User: The target is a DUF5063 domain-containing protein from Bacteroidota, possibly just one domain of it: MSVDNIAKTKDFITFVDRARNFCTFLETHQNDNYKSFISDIQKQLIELYTFARTLPDFDLPDRDIAEIDISDDDIRDLLSFTRKRLRGPFYWIVFDPTDHSDTASVCGDLVDDLGDMYKDIKTFLTGFDDADDDVKQNALWHLKWSFDNHWNDHCMNAIYAIHYFLKHAD

The starting binder is a nanobody: QVQLVESGGGLVQPGGSLRLSCAASGFTFSDYIMNWYRQVPGQGLEWVTSINTWGFPRYADSVKGRFTVSRDNPKSTVSLQMNSLKPEDTGVYYCMAHGSSFGEGKHWGQGTQVTVSS

In silico complex, binder last:
């Protein structure tokens, strides 16, 4: 699917809006209300997942596109502030709940989930906002790939963890 | 091809220190959460500590303040500094790496013995 076709669909327009809101929400450092903070994150994660599920497969552009480089140090600094707004952001989860031969839990980390999502989504937005349609097309391909292979699991695990953090937030 | 190799175990007196190391190969180390587990004699595996892909650590209450985990992504290593060791810390210490997605996998080392005894 091409940039021109996807850019007109309501679900994709909504996804981009939610992606911008998610990145902006993590980039702001102002609100110390814990319960509101994790509740608002969870709502945004649910919406991101919902609309990302509607993404079609995209073609790569005909030419090579330079990798978009988001500073890991800048993300790490942002996440240090996010970590301070969270109260014990780790959780136990089975790595693959459908693998009945491995019932041991692993230590999940909400800061890691949010950081990995932020990097993938911010990389997408940076490429999609470029004036060059080949850069946009490459960003779309990488968005679908990164959802299917990386941040869909982070997103779902974070929604799960926040559900339980909210139960204990008082 | 995936390998995690622990080293630095040994015999130490109570109150002593050890530094464990885990060398990783065969995967993109910076994409994995690194963990230390221990097998206490007569008990199951116990989670000790984790360090996420951004370098933020977590500790079990039983080791908090005594143990320090660190990672060196360029060298593909995770380390565990163990101070003020107690007989209760005796066990086989395993390095474990897990990715965020099913396709990245979950990998265990072979373990290194730590014995705290007078």
């Amino acid at each position: 699917m091409s940039v021109d076709n996807i850019a007109k669909t309501k679900d994709f327009i909504t996804f981009v809006d939610r992606a911008r809101n998610f990145c902006t929400f993590l980039e702001t450092h102002q609100n110390d209300n814990y319960k509101s903070f994790i509740s608002d994150i969870q709502k945004q994660l649910i919406e991101l997942y919902t609309f990302a599920r509607t993404l079609p497969d995209f073609d790569l552009p005909d030419r090579d596109i330079a990798e978009i480089d988001i500073s890991d140090d800048d993300i790490r600094d942002l996440l240090s502030f996010t970590r301070k707004r969270l109260r014990g952001p780790f959780y136990w989860i089975v790595f693959d709940p459908t693998d009945h031969s491995d019932t041991a839990s692993v230590c999940g980390d909400l800061v890691d989930d949010l950081g990995d999502m932020y990097k993938d989504i911010k990389t997408f937005l940076t490429g999609f906002d470029d004036a060059d349609d080949d850069v946009k097309q490459n960003a779309l391909w990488h968005l679908k790939w990164s959802f299917d292979n990386h941040w869909n699991d982070h997103c779902m695990n974070a929604i799960y963890a926040i559900h339980y953090f909210l139960k204990h937030a008082d | 091809q995936v390998q995690l190799v622990e080293s630095g175990g040994g015999l130490v007196q109570p109150g002593g220190s050890l530094r464990l190391s885990c060398a990783a190969s065969g995967f993109t180390f910076s994409d994995y959460i690194m963990n230390w587990y221990r097998q206490v004699p007569g008990q199951g595996l116990e989670w000790v500590t984790s360090i996420n892909t951004w370098g933020f650590p977590r500790y079990a209450d039983s080791v908090k303040g005594r143990f320090t985990v660190s990672r060196d992504n360029p060298k593909s290593t995770v380390s565990l500094q163990m101070n003020s060791l107690k007989p209760e810390d005796t066990g086989v210490y395993y390095c474990m790496a897990h990715g965020s997605s099913f396709g990245e996998g979950k990998h265990w080392g072979q373990g290194t013995q730590v014995t705290v005894s007078s």

Where does it sit?

Advisor: It lies across target helices bearing L79, D112 and H154, and strands bearing F90 and V106 to D109. Numbering runs sequentially along each chain, without an antibody scheme. All structures and effects on binding here are computed, not measured. Each round tests a change on the template, the best design so far.

User: In the binder's CDR3, S100 hydrogen-bonds to and rests against the target's H154. Does S100E weaken or strengthen the association?

Advisor: It is predicted to weaken it. Glutamate touches H154 and bonds to the target's H150, but brings negative charge near its D112 and D116, so repulsion is a likely cause. Binder I33, T53 and S101 also lose contacts.

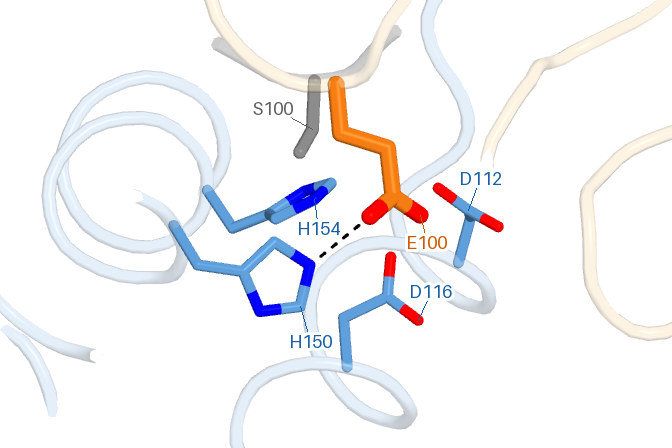
S100E beside target D112, D116, H150 and H154, with the old side chain gray, the new one orange and target residues blue. In every panel, a dashed line is a polar contact in that particular model; the text goes by what most predictions agree on, which may be fewer bonds.

User: T53, in CDR2, sits against target D112 and hydrogen-bonds to it through both backbone and side chain. Assess whether T53V is likely to gain or lose affinity.

Advisor: Likely to lose affinity. Valine only grazes target D112 and D116, and binder S101 loses its bond to target N149. Valine has threonine's shape without the hydroxyl, which the aspartate probably needs.

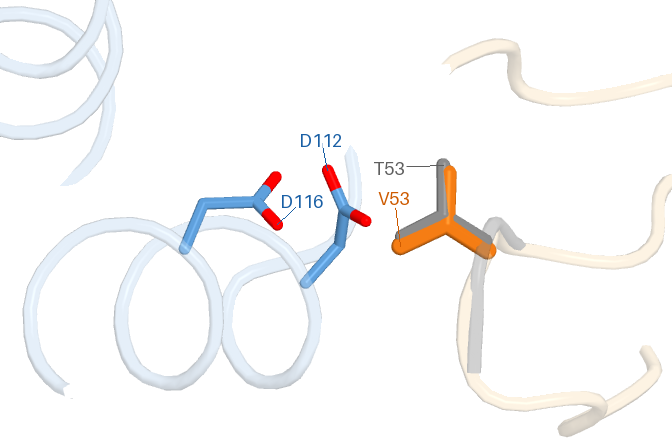
T53V with target D112 and D116.

User: S50, also in CDR2, just brushes target C107. Does S50N bind less or more avidly than the template?

Advisor: About equally, by prediction, so S50 stays. Asparagine is just as marginal against C107. Elsewhere, binder W54 gains contact with target K119, while S101 loses its bond to N149.

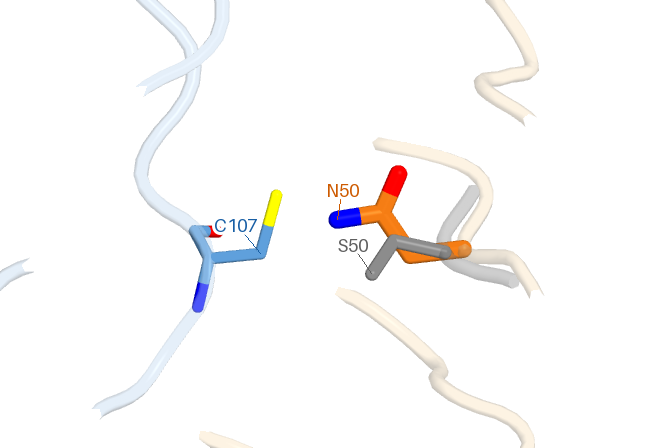
S50N with target C107.

User: H98, in CDR3, leans on target F95 and V106. Is binding preserved in H98A?

Advisor: No, predicted binding is reduced. Alanine keeps no consistent contact with the target, presumably being too short to reach this hydrophobic pair.

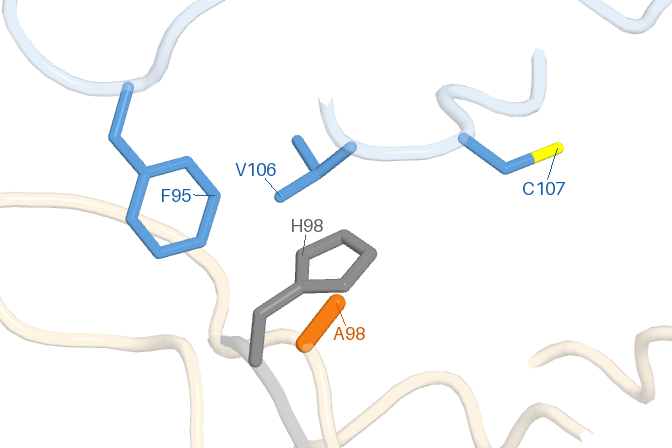
H98A with target F95, V106 and C107.

User: W54, in CDR2, lies against target D72, I75, L79, D112 and G115. It hydrogen-bonds to D116 and, through its backbone, to R76. Does W54Y improve affinity?

Advisor: No, predicted affinity drops. Tyrosine keeps most of these contacts and adds bonds to the G115 and D116 backbone, but no longer reaches D72, and binder T53 fits less closely against D112. Tryptophan's broader ring may matter more than extra hydrogen bonds.

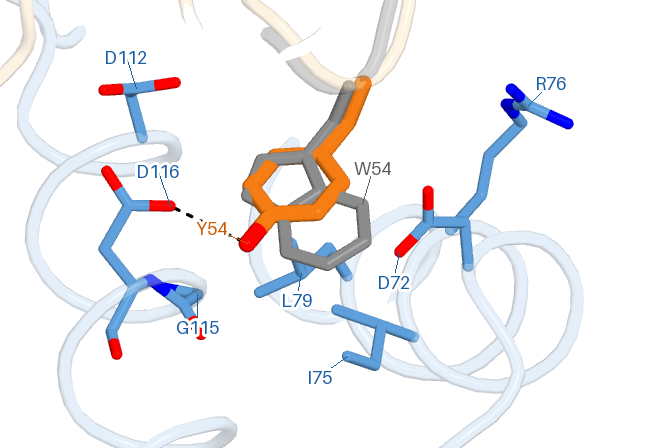
W54Y with target D72, I75, R76, L79, D112, G115 and D116.

User: N52, in CDR2, hydrogen-bonds to target D109 and sits against both it and D112. Statement: N52R would impair recognition. True?

Advisor: True, predicted recognition is severely impaired. The complex has no reliable modelled arrangement, so new contacts can't be described. A positive charge might seem suited to aspartates, but arginine may simply be too large here.

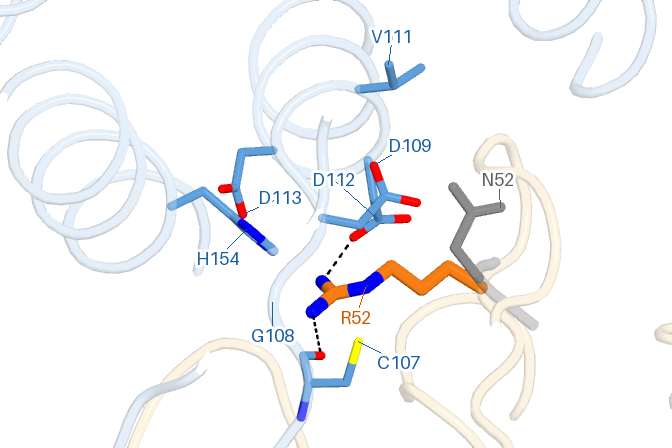
N52R with nearby target residues, including D109, V111 and D112.

User: S101, in CDR3, bonds to the backbone of target N149 and touches D153. Does S101A weaken or strengthen the association?

Advisor: Neither, in the prediction, and the template stands. Alanine only skims target F95, N149 and D153, while binder W54 picks up K119. The serine's bond appears dispensable.

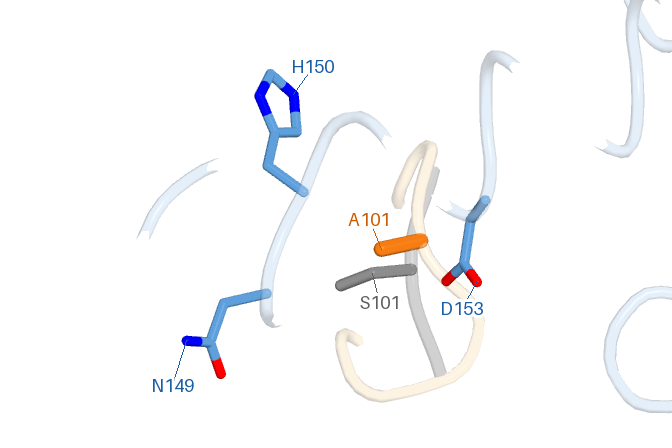
S101A with target N149, H150 and D153.

User: F56, in CDR2, nestles against target L79, S80, R83 and V111. Assess whether F56L is likely to gain or lose affinity.

Advisor: Likely to lose a great deal. No dependable placement of the binder emerges. Leucine is still hydrophobic, which suggests this patch needs the ring's size and flat shape too.

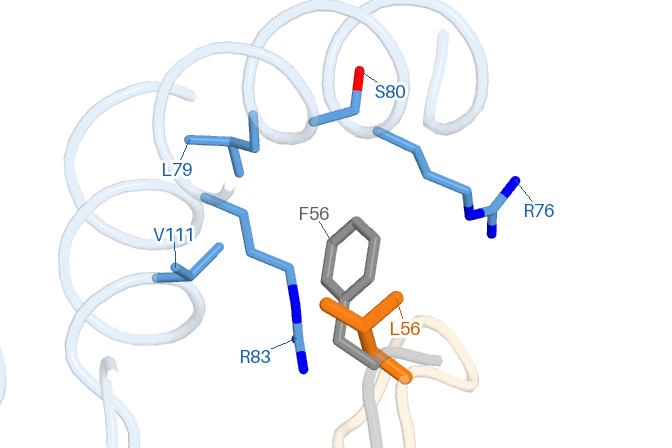
F56L with target R76, L79, S80, R83 and V111.

User: Back to T53 and its hydrogen bonds to target D112. Does T53I bind less or more avidly than the template?

Advisor: Less avidly, by prediction. Isoleucine hardly meets D112 or D116, and neighboring binder W54 loses its bond to D116. As with valine, a nonpolar group seems a poor substitute for the hydroxyl.

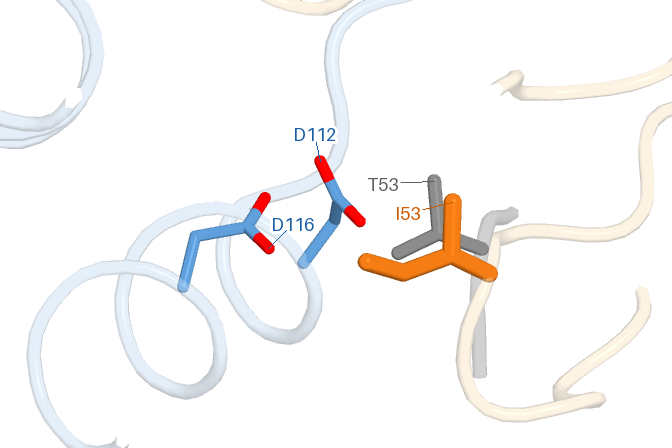
T53I with target D112 and D116.

User: N52G removes the side chain that bonds to target D109 and touches D112. Is binding preserved?

Advisor: Yes, predicted binding is essentially preserved, though the template keeps N52. Glycine makes only glancing contact with D112. The asparagine's bond therefore seems optional, which fits the idea that arginine's problem is bulk.

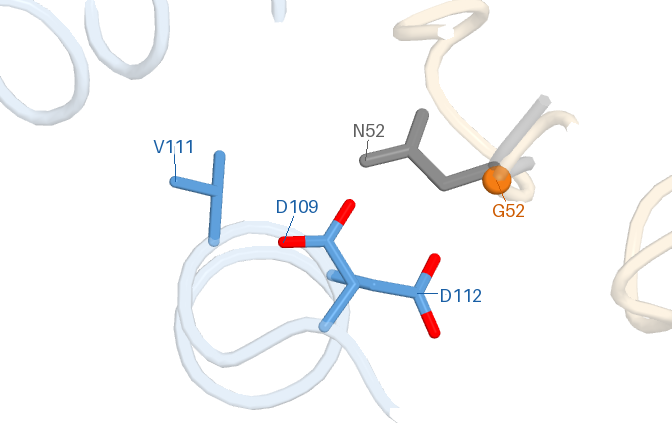
N52G with target D109, V111 and D112.

User: R58, in CDR2, rests on target F90. Does R58M improve affinity?

Advisor: No, predicted affinity is steady, and R58 stays. Methionine rests on F90 too, so a long side chain seems enough, with or without charge.

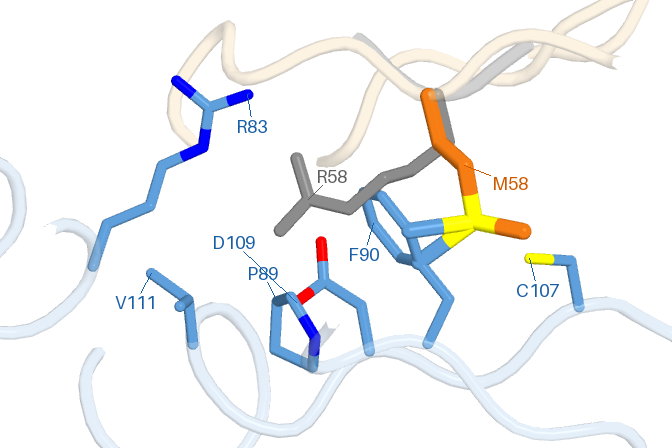
R58M with target F90 and nearby residues, including R83 and D109.

User: N35, in CDR1, has only faint contact with target C107. Statement: N35H would impair recognition. True?

Advisor: True, according to the prediction. Histidine sits more firmly against C107, but binder S100 loses its bond to target H154. The ring may nudge CDR3, though the contacts don't settle the cause.

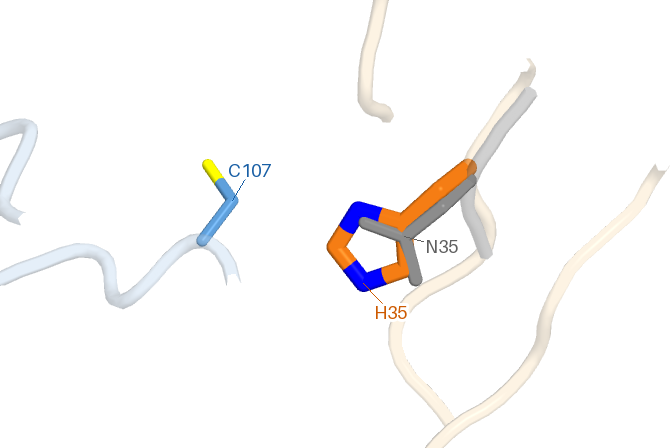
N35H with target C107.

User: I33, in CDR1, touches target D112. Does I33Y weaken or strengthen the association?

Advisor: It is predicted to strengthen it, and this variant becomes the template. Tyrosine spreads over target G108, D109 and D112, bonding to D112 and the D109 backbone. Its ring probably suits the flat surface at the glycine, while its hydroxyl suits the polar groups beyond. Binder W54 also gains K119, and S101 loses its N149 bond.

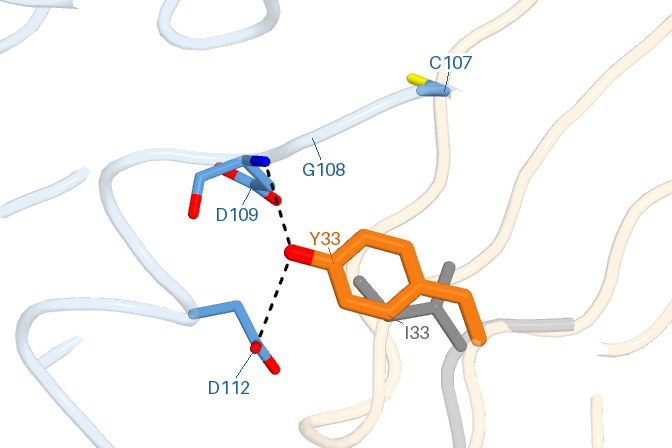
I33Y with target C107, G108, D109 and D112.

User: On this template, S100 still bonds to and touches target H154. Assess whether S100F is likely to gain or lose affinity.

Advisor: Likely to gain affinity, so F100 joins Y33 in the template. The ring keeps contact with H154 and reaches target I93, V106 and G108, apparently filling a largely nonpolar space that serine leaves open. Binder H98 trades target F95 for C107, Y33 loses its D112 bond, and binder F102 leaves target D96.

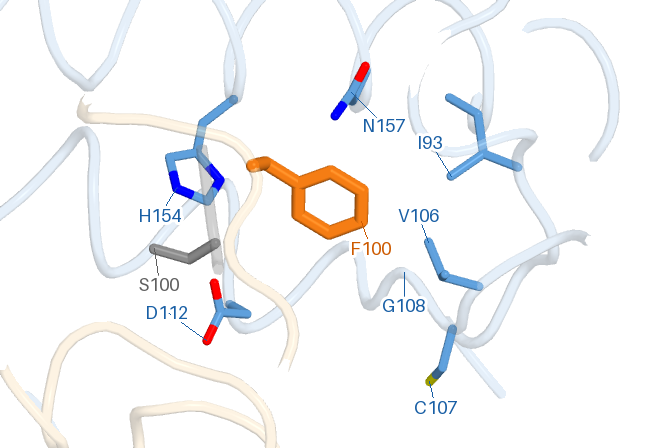
S100F with nearby target residues, including I93, V106, G108 and H154.

User: E104, in CDR3, only grazes target F95. Does E104G bind less or more avidly than the template?

Advisor: More avidly, by prediction, and G104 is carried forward. Glycine likewise only grazes F95, so the contacts don't explain the gain. Removing a negative charge near an acidic target, or letting the loop bend differently, might help.

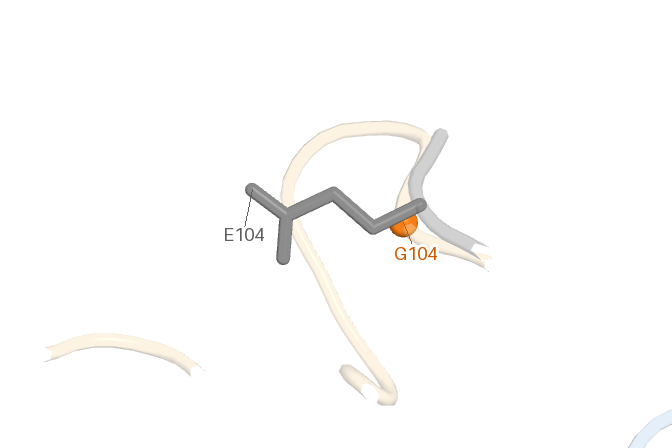
E104G, with no target residue close enough to be drawn.

User: F100 now lies against target I93, F95, V106, G108 and H154. Is binding preserved in F100L?

Advisor: No, predicted binding is reduced, even though binder Y33 regains its bond to D112. Leucine makes only light contacts with I93, V106, G108, H154 and their neighbors. It probably fills the space less well than a ring.

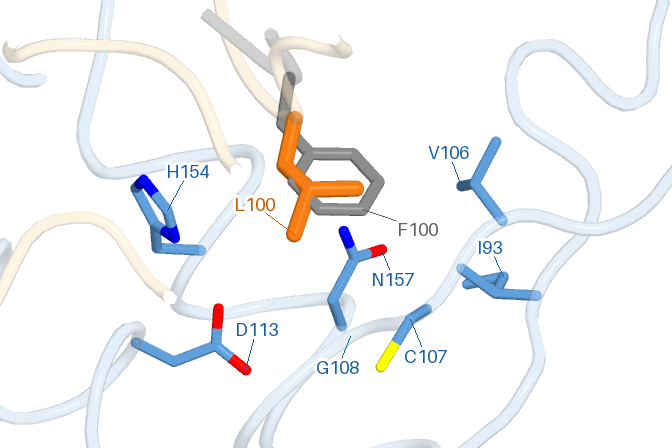
F100L with nearby target residues, including I93, V106, G108 and H154.

User: Y33 now covers target C107, G108, D109 and D112, and bonds to the D109 backbone. Does Y33M improve affinity?

Advisor: No, predicted affinity drops. Methionine holds only C107, and binder F100 shifts from target G108 and H154 toward D153. Like isoleucine, it lacks the ring and hydroxyl that seem to suit this strand, and tyrosine may also help position F100.

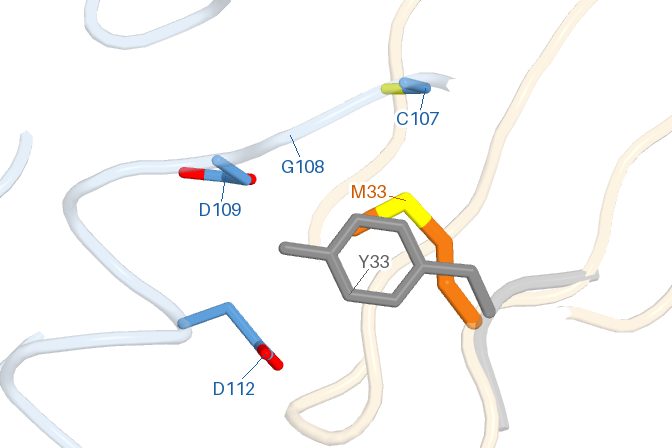
Y33M with target C107, G108, D109 and D112.

User: F56 still sits among target L79, S80, R83 and V111. Statement: F56V would impair recognition. True?

Advisor: True, the predicted impairment is large. Valine retains only R83. Binder N52 loosens against target D109, W54 loses its backbone bond to R76, and F102 loses contact with target W145. Together with the leucine result, this suggests that the ring anchors the wider interface.

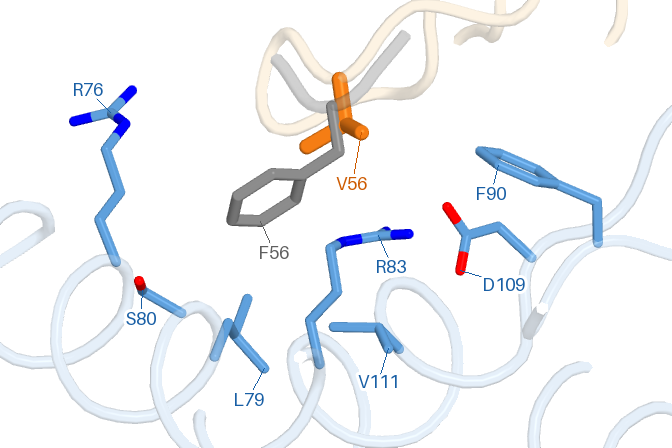
F56V with nearby target residues, including L79, S80, R83 and V111.

User: Which design comes out best overall?

Advisor: The template carrying I33Y, S100F and E104G, which has a confidently modelled interface and is predicted to bind far better than the start: QVQLVESGGGLVQPGGSLRLSCAASGFTFSDYYMNWYRQVPGQGLEWVTSINTWGFPRYADSVKGRFTVSRDNPKSTVSLQMNSLKPEDTGVYYCMAHGFSFGGGKHWGQGTQVTVSS

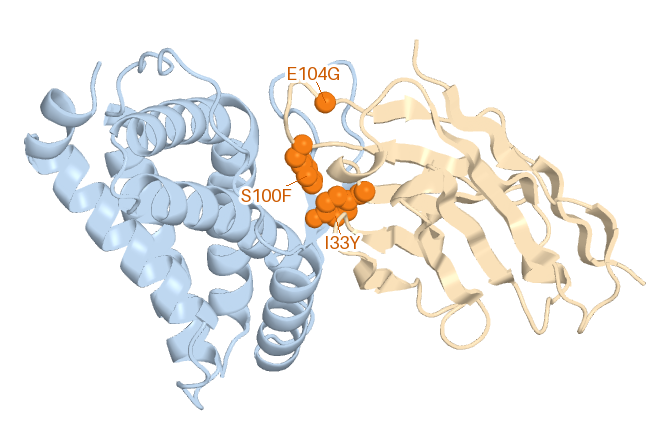
The final complex, with the target pale blue, the binder pale orange and side chains that differ from the start as orange spheres.

User: What does this target want from a binder?

Advisor: The predictions favor aromatic side chains at the main contacts. On the helices, binder F56 covers target L79, S80, R83 and V111, and W54 spans the patch around I75 and G115. Along the strands, binder Y33 covers C107 to D109, while F100 fits between I93, V106 and H154. They also favor a hydroxyl at binder position 53 for target D112, histidine at 98 against V106 and C107, and glycine at 104, for uncertain reasons.

Binder positions 50, 52, 58 and 101 each tolerate a substitution with no predicted gain. The predictions argue against replacing the rings with aliphatic side chains, above all at 56, and against tyrosine at 54, nonpolar residues at 53, arginine at 52, histidine at 35, or a negative charge at 100 beside the target's aspartates.